An isoleucine on a β-strand of inosine triphosphate pyrophosphatase lay at the heart of this site, offering its backbone to the first strand of an 88-residue minibinder. All structures and binding effects below came from computational assessment of modelled interfaces, and none was measured.

Target: MALYFVTGNKNKLIELKKILDIEIESITFDIPEIQGEPYDIIIEKAKYIANKTQKRILVEDTSLCFNALGSMPGPYVKSFMEKIGSEGLYKMLGSFDDKTCYALCLFAYCEPDNDPIIFEGKCNGTIVKPYYDENGKNPGFGWDNIFQPDNYDKTFAELYNDVKNKISHRYLALQKLSNFLKHNF

Starting binder: GARVYGVDDEDLKRMVRELLEPEDAEEVLKKVEELKKTGKPFELKVADNQRVIARLHINKKGNEYVVLTLIDEETGKVVKRLLLIKKR

Backbone model:
Amino acid sequence: MALYFVTGNKNKLIELKKILDIEIESITFDIPEIQGEPYDIIIEKAKYIANKTQKRILVEDTSLCFNALGSMPGPYVKSFMEKIGSEGLYKMLGSFDDKTCYALCLFAYCEPDNDPIIFEGKCNGTIVKPYYDENGKNPGFGWDNIFQPDNYDKTFAELYNDVKNKISHRYLALQKLSNFLKHNF
Amino acid sequence: GARVYGVDDEDLKRMVRELLEPEDAEEVLKKVEELKKTGKPFELKVADNQRVIARLHINKKGNEYVVLTLIDEETGKVVKRLLLIKKR
Repeated sequence: MALYFVTGNKNKLIELKKILDIEIESITFDIPEIQGEPYDIIIEKAKYIANKTQKRILVEDTSLCFNALGSMPGPYVKSFMEKIGSEGLYKMLGSFDDKTCYALCLFAYCEPDNDPIIFEGKCNGTIVKPYYDENGKNPGFGWDNIFQPDNYDKTFAELYNDVKNKISHRYLALQKLSNFLKHNF
Repeated sequence: GARVYGVDDEDLKRMVRELLEPEDAEEVLKKVEELKKTGKPFELKVADNQRVIARLHINKKGNEYVVLTLIDEETGKVVKRLLLIKKR
């Protein structure tokens, strides 16, 4: 029975296929945007899609959580990036002394009519002035150029991939998901 | 429903210590190590009117999981469930 990863992003599917040694397909599914805590959002999403499609479903959500803003933008970070970019996100903390944050990746695996199983990756850090390379460009993805993980003096955009892949929220979640899938498929 | 997490050993220790009072957490973790070795399930009453149940589950491929469940005694509802693969 195949696993269906809910994504409209072909690059995310390709990346998962490299990591996971199972048959995996993609599916797009239009659902209303859910408001709530990241865990509740992904649980509702995974349950709804699995029950409607009667397929084994994998969902991925990412949150960037500013401690001074009560963990906002949280699960809505994609919308913030689309509207105001990493520059705007950085500026949101301009009046706050506390620049600490955490990045959260959640995967939810759900079989029809079952509770989802959550795989969590969390990376603590600090929001810093946006980094740009010598050409004036963000060398990372999205908000990578404003997120400096704890115990490093560089943003995600500046870290080599092999370093980032040991500490990133996404890779921490993927390690647990991969282990689970290997032992269940 | 309850939140169900797929965890590794470090996540299990961290989450148990976050969820329970220190004395209860260490007793639960000790019992989990015993469960891994002996396969014998356990149930412990813990602070704040809660109960911890743990057992091994063996899937179709013969892989063993520790299934640890936290239950609110007042409501009878599962608060959280942790699934730990016994492999290293």

At the start, binder Val4 and Gly6 formed backbone hydrogen bonds with that isoleucine, target Ile118. The binder also met target Tyr39 and Asp40 and the C-terminal stretch from Lys176 to Phe185. Every substitution was made in the binder, and each mutant was compared with the incumbent, the best design up to that point.

## Mutant 1

Changing Arg3 to Leu in the first strand was predicted to weaken binding. Arginine had rested against target Tyr39 and formed a salt bridge with Asp40, whereas the mutant could not be placed reliably. Leucine cannot pair with a carboxylate, which may have mattered in this pose.

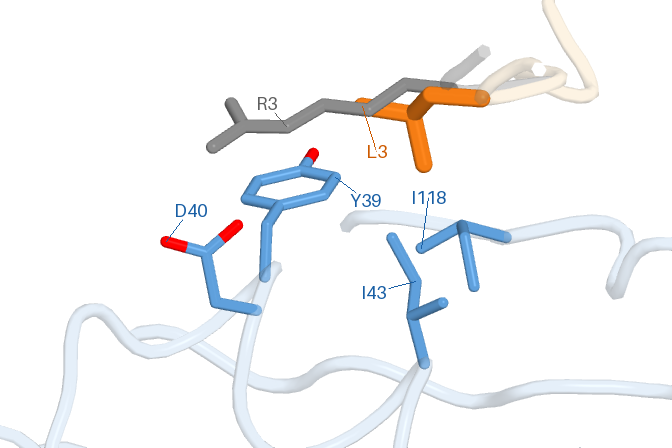
Arg3 to Leu near target Tyr39 and Asp40, with the old side chain gray, the new one orange and target residues blue. Dashes in these pictures mark polar contacts in a single prediction; the discussion ignores those that don't recur across predictions.

## Mutant 2

Arg3 to Ile also underperformed in silico, with no dependable binding mode. Isoleucine generally suits strands, but that apparently did not compensate for removing the salt bridge to target Asp40.

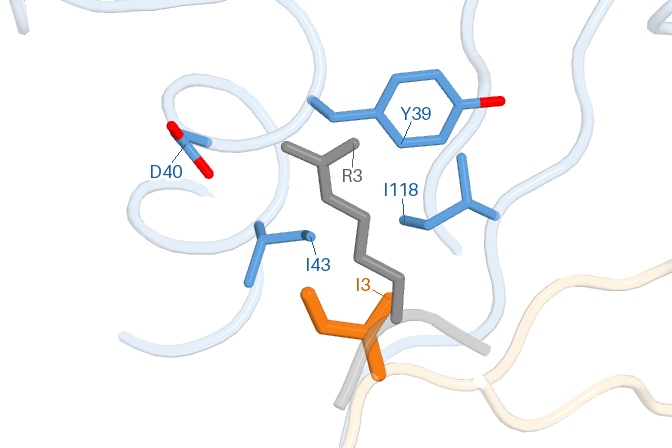
Arg3 to Ile beside target Tyr39, Asp40 and Ile43.

## Mutant 3

Tyr5 to Leu, in the same strand, was expected to reduce affinity. Tyrosine had lain against target Tyr39 and Ile118, while leucine reached only Tyr39, and binder Arg14 lost its salt bridge to target Glu120. The smaller side chain probably covered this surface less well.

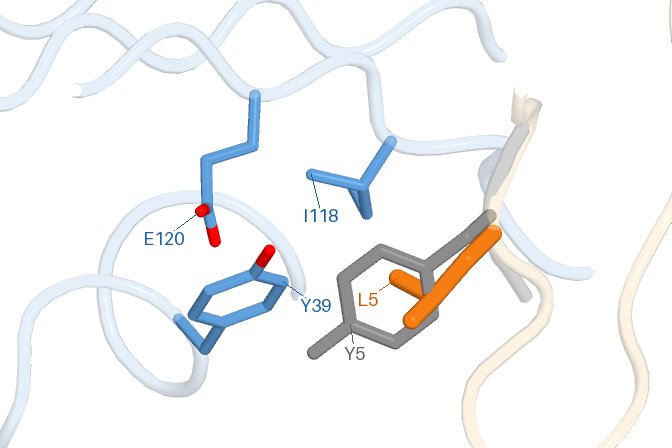
Tyr5 to Leu with target Tyr39, Ile118 and Glu120.

## Mutant 4

Together, Val4 to Lys and Gly6 to Lys were predicted to destabilize the complex severely. Both original residues had paired through their backbones with target Ile118, and the mutant had no credible pose. Long, charged side chains may have disrupted the pairing, although neither substitution was tested alone.

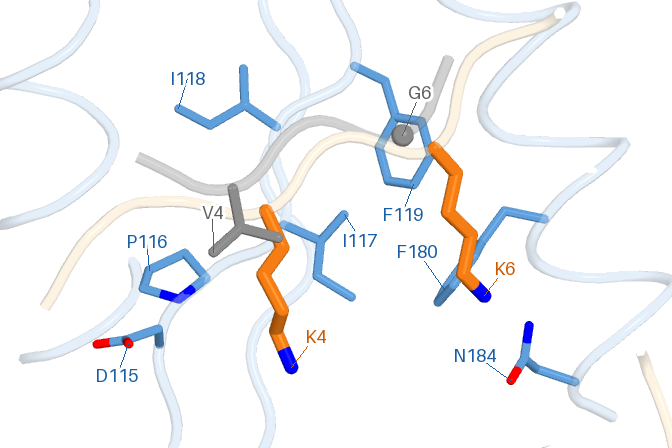
Val4 to Lys and Gly6 to Lys, laid onto the earlier design's pose, near target Ile117, Ile118 and Phe180.

## Mutant 5

A mutant carrying Val7 to Thr and Tyr65 to Lys was predicted to bind worse. In the loop after the first strand, threonine settled against target Lys176 and Asn179, where valine had only grazed Lys176. In the fourth strand, lysine retained the hydrogen bond to target Asn184 but lacked tyrosine's packing with Phe180. The pose also shifted: binder Arg3 left target Asp40 and paired with the Pro116 backbone, and binder Val4 lost its bond to Ile118. No single cause could be separated out.

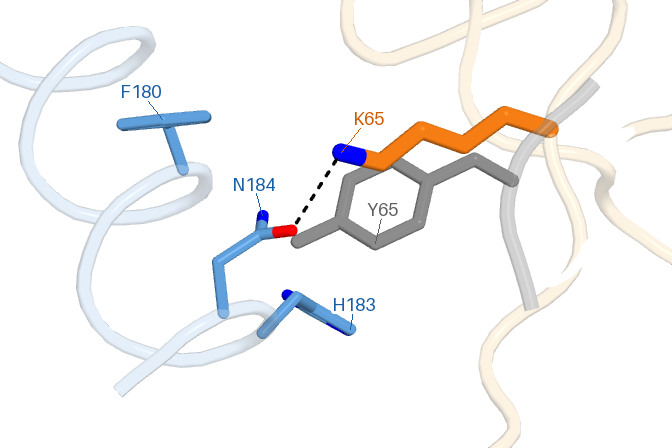
Tyr65 to Lys beside target Phe180, His183 and Asn184.

## Mutant 6

Ala2 to His with Leu83 to Lys underperformed badly in silico, and its placement was uncertain. Ala2, near the binder's N terminus, had scarcely met target Asp115, while Leu83 in the fifth strand had leaned on target Ile117. Putting a charge against that nonpolar residue was a plausible, though unisolated, cause.

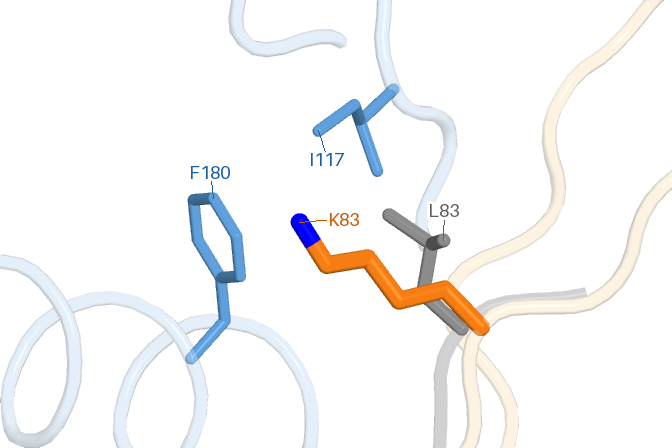
Leu83 to Lys near target Ile117 and Phe180.

## Mutant 7

Ile85 to Tyr, in the fifth strand, was expected to enhance affinity greatly. Isoleucine had contacted target Asn179 and His183. Tyrosine packed with Phe180, His183 and Asn184 and hydrogen-bonded to Asn184, which binder Tyr65 ceased to do. The backbone of binder Lys86 also gained bonds to target Asn179 and His183, and that of Arg88 to Asn179. A broad ring with a polar tip seemed to suit this partly aromatic, partly polar helix face. The mutant became the incumbent.

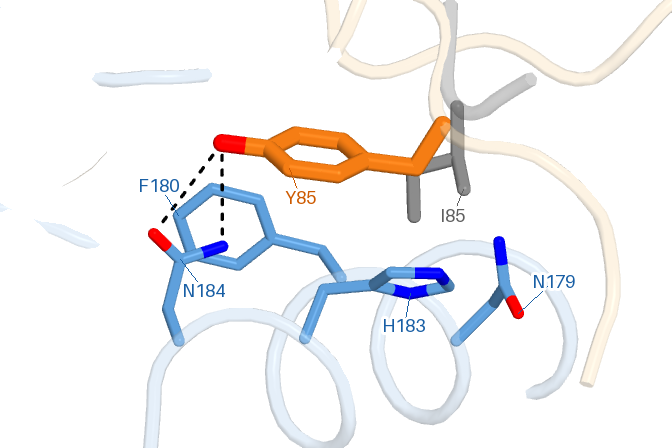
Ile85 to Tyr against target Asn179, Phe180, His183 and Asn184.

## Mutant 8

Combining Arg3 to Phe with Ile53 to Val was predicted to make binding much worse. Phenylalanine spread over target Tyr39, Ile43, Pro116 and Ile118 but gave up the Asp40 salt bridge. Position 53, in the third strand, made no lasting target contact with either residue. Despite gains elsewhere, binder Tyr5, Asp8 and Arg14 lost their contacts with target Ile118, Lys176 and Glu120, respectively. These losses may have outweighed the added packing, and Tyr85 remained the only retained substitution.

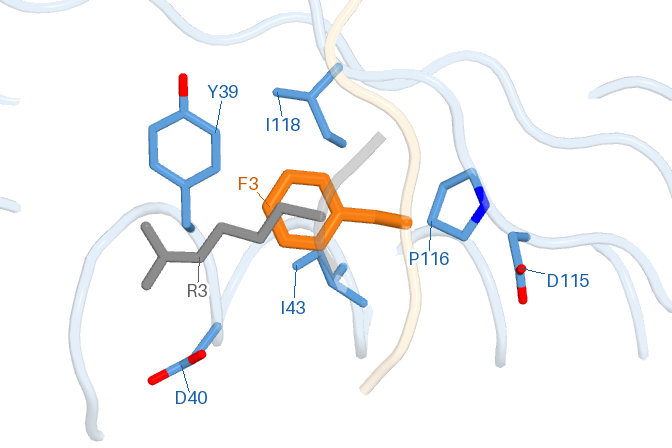
Arg3 to Phe among target Tyr39, Asp40, Ile43, Pro116 and Ile118.

## Mutant 9

Val7 to Asp with Met15 to Tyr outperformed the incumbent in silico. Where valine had only brushed target Lys176, aspartate lay against Lys176 and Asn179 and hydrogen-bonded to Asn179. In the first helix, methionine's marginal contact with target Glu120 gave way to a tyrosine hydrogen bond to Lys176. Either polar group could have helped around this lysine.

Both substitutions were carried forward, along with a shifted pose. Binder Ala2 now met target Ile43 and Pro116, and binder Val4 lost its bond to Ile118. Binder Arg3 left target Tyr39 and Asp40 to pair with the backbone of Pro116 and Ile118.

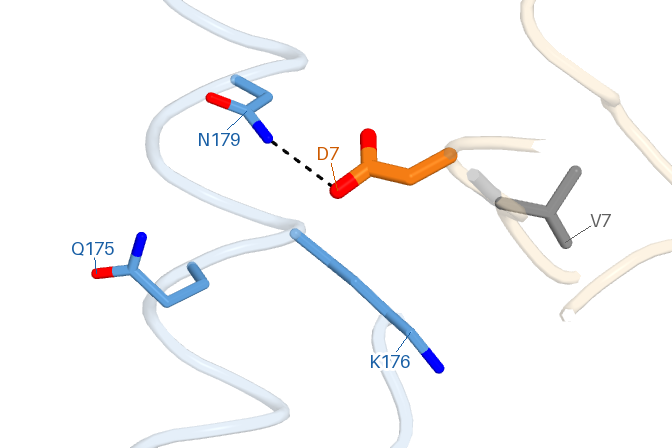
Val7 to Asp beside target Gln175, Lys176 and Asn179.

## Mutant 10

Asn63 to Asp plus Tyr85 to Leu was predicted to destabilize the complex. Both positions still touched target His183, but aspartate, in the fourth strand, could not donate asparagine's hydrogen bond to its backbone. Binder Asp7 also lost its packing with target Lys176 and Asn179. Given the earlier result with Tyr85, removing the ring may have contributed.

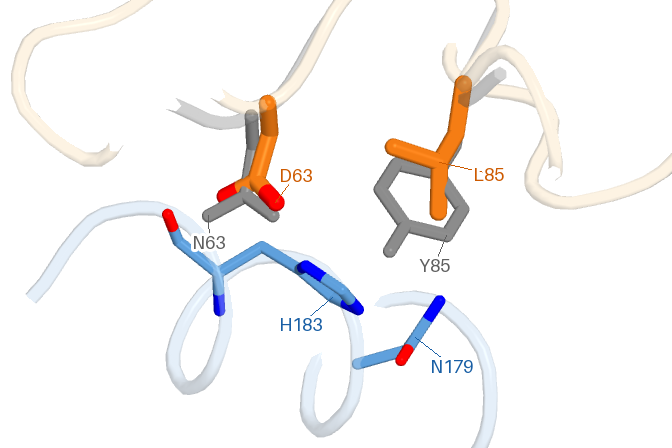
Asn63 to Asp and Tyr85 to Leu near target Asn179 and His183.

## Mutant 11

Arg3 to Thr left predicted affinity essentially unchanged and was not adopted. Threonine preserved the backbone bonds to target Pro116 and Ile118 while losing the packing with Ile117. With the Asp40 salt bridge already gone, arginine's side chain appeared dispensable.

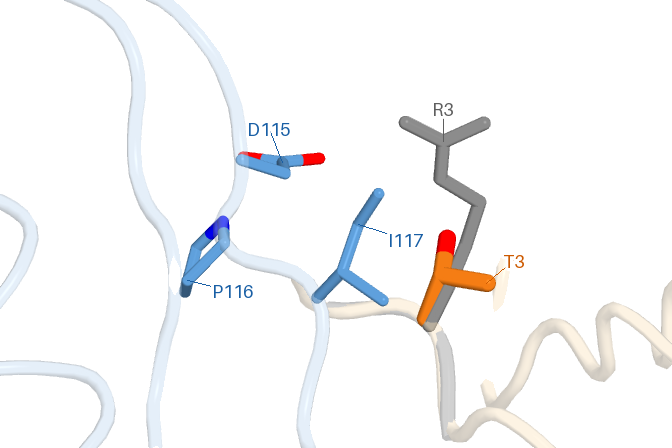
Arg3 to Thr alongside target Asp115, Pro116 and Ile117.

## Mutant 12

Arg14 to Glu with Leu83 to Val was expected to reduce affinity sharply, and no trustworthy pose emerged. Arg14, in the first helix, had bridged to target Glu120 despite lying near the like-charged Lys176, and reversing its charge probably turned that bridge into repulsion. Leu83 had only skimmed target Ile117 and Phe180, but its shortening could not be excluded as a cause.

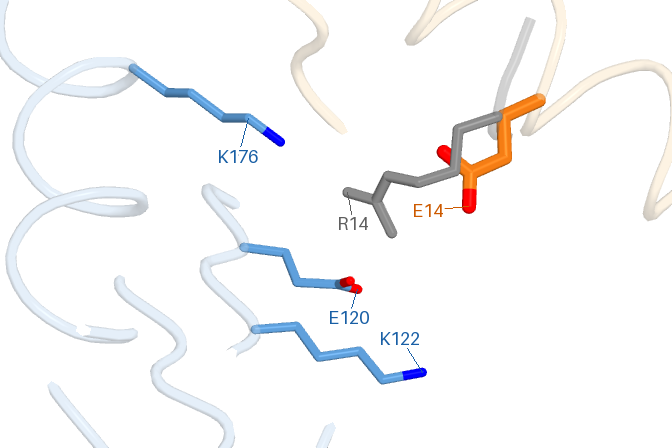
Arg14 to Glu near target Glu120, Lys122 and Lys176.

## Mutant 13

With Arg3 to Phe and Arg81 to Ser, the design was predicted to bind better and became the incumbent. Phenylalanine kept the backbone bonds to target Pro116 and Ile118 and rested on Asp115, whereas arginine had rested on Ile117. Position 81, in the fifth strand, had no persistent target contact before or after, so the contacts did not clearly explain the gain. Unlike in mutant 8, Phe3 here cost no salt bridge, although its companion substitution also differed.

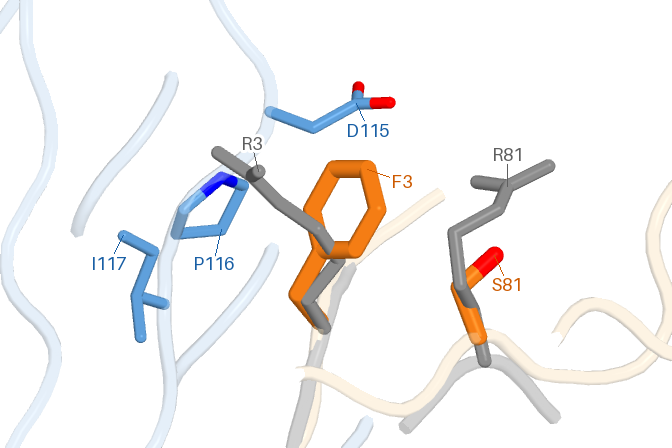
Arg3 to Phe and Arg81 to Ser, with target Asp115, Pro116 and Ile117.

## Mutant 14

Asp11 to Gln with Leu83 to Val fell far below the incumbent in silico. In the first helix, glutamine replaced the salt bridge to target Lys176 with a neutral hydrogen bond and packing. Valine lost leucine's contact with target Ile117, which binder Tyr5 now touched. Weaker charge pairing, shorter nonpolar reach or both could have been responsible.

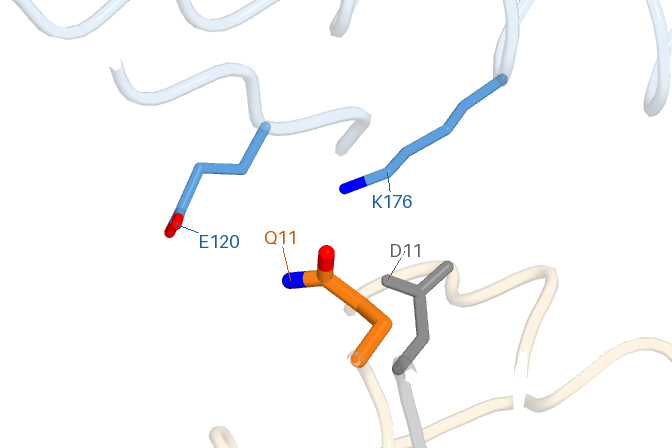
Asp11 to Gln near target Glu120 and Lys176.

## Mutant 15

Tyr65 to Gln was predicted to bind worse. Glutamine hydrogen-bonded to target Asn184, as tyrosine did in the incumbent, but binder Asn63 no longer packed against target His183. The ring may have supported the surrounding interface in a way that a flexible polar side chain did not.

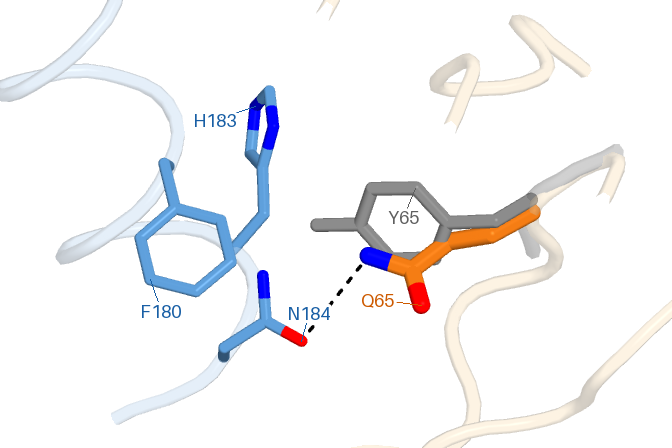
Tyr65 to Gln beside target Phe180, His183 and Asn184.

## Mutant 16

Asn63 to Tyr performed about as well as the incumbent in silico and was not retained. Tyrosine stayed against target His183 without the hydrogen bond to its backbone. Either that bond contributed little or the larger ring made up for it.

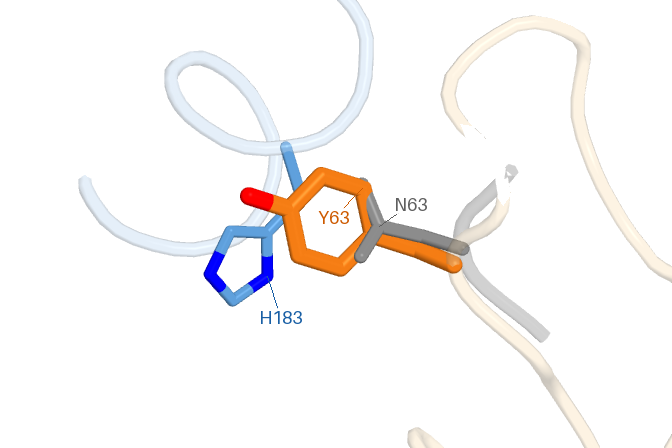
Asn63 to Tyr next to target His183.

## Mutant 17

Lys61 to Arg, in a loop, had no appreciable effect on predicted stability, and lysine was kept. Both residues lay against target Asn184 and Phe185, while the hydrogen bond moved from the backbone of Lys182 to that of Phe185. The target's C terminus seemed to accept either long, basic side chain.

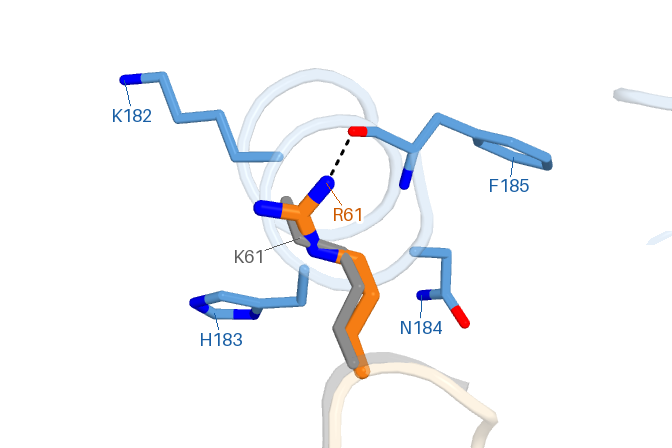
Lys61 to Arg with target Lys182, Asn184 and Phe185.

## Mutant 18

Gly1 to Phe with Asp7 to Trp was expected to reduce affinity substantially. Glycine had made only glancing contacts, while Phe1 packed on target Asp115 and binder Phe3 lost that contact. Tryptophan covered target Gln175, Lys176 and Asn179 but forfeited aspartate's hydrogen bond to Asn179 and its negative charge near Lys176. Bulk may have been a poor exchange on this polar surface, although the substitutions were not separated.

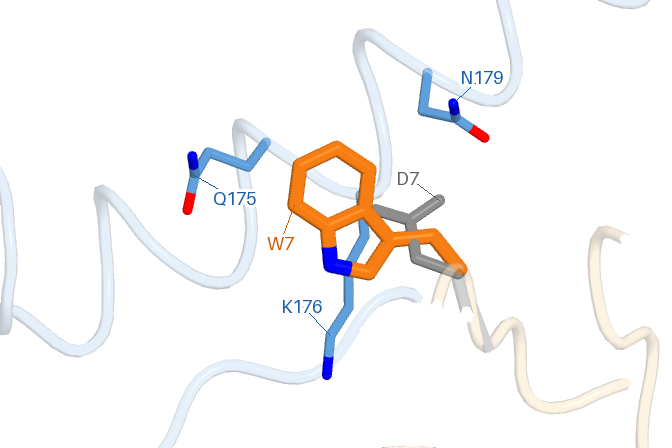
Asp7 to Trp against target Gln175, Lys176 and Asn179.

## The final design and the site's preferences

Mutant 13 was the best design overall, carrying Phe3, Asp7, Tyr15, Ser81 and Tyr85. It was predicted to bind far better than the starting design, with a confidently modelled interface.

Final binder: GAFVYGDDDEDLKRYVRELLEPEDAEEVLKKVEELKKTGKPFELKVADNQRVIARLHINKKGNEYVVLTLIDEETGKVVKSLLLYKKR

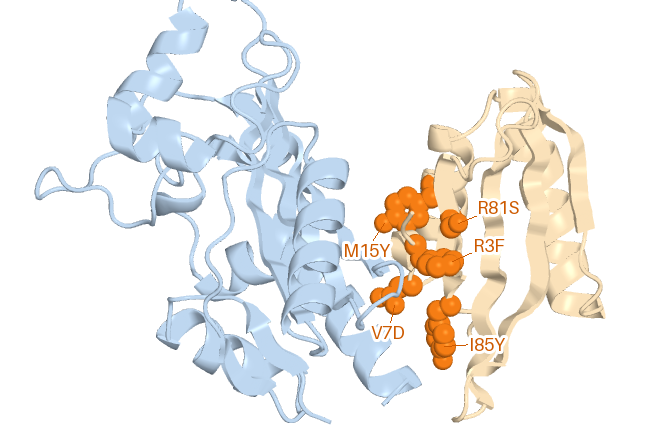
The final complex, with the target pale blue, the binder pale orange and side chains that differ from the start shown as orange spheres.

The predictions favored a binder strand paired with target Pro116 and Ile118, finally through the backbones of Phe3 and Tyr5, with an aromatic side chain at position 5. Position 3 depended on the pose: arginine was preferred while it reached target Asp40, and threonine or phenylalanine was accommodated afterwards. Around target Lys176, Asn179 and Glu120, the favored designs offered complementary polar groups in binder Asp7, Asp11, Tyr15 and Arg14. Along the target's last helix they used tyrosines at 65 and 85, the latter giving the clearest gain from a single substitution. Positions 61 and 63 allowed some variation.

The predictions disfavored aliphatic replacements at 5 and, in the starting pose, at 3, as well as glutamine at 65. They also disfavored lysines at 4 and 6, tryptophan at 7, loss of charge pairing at 11 or 14, and replacement of Leu83 beside target Ile117, although these were seen only in double mutants and remained tentative individually.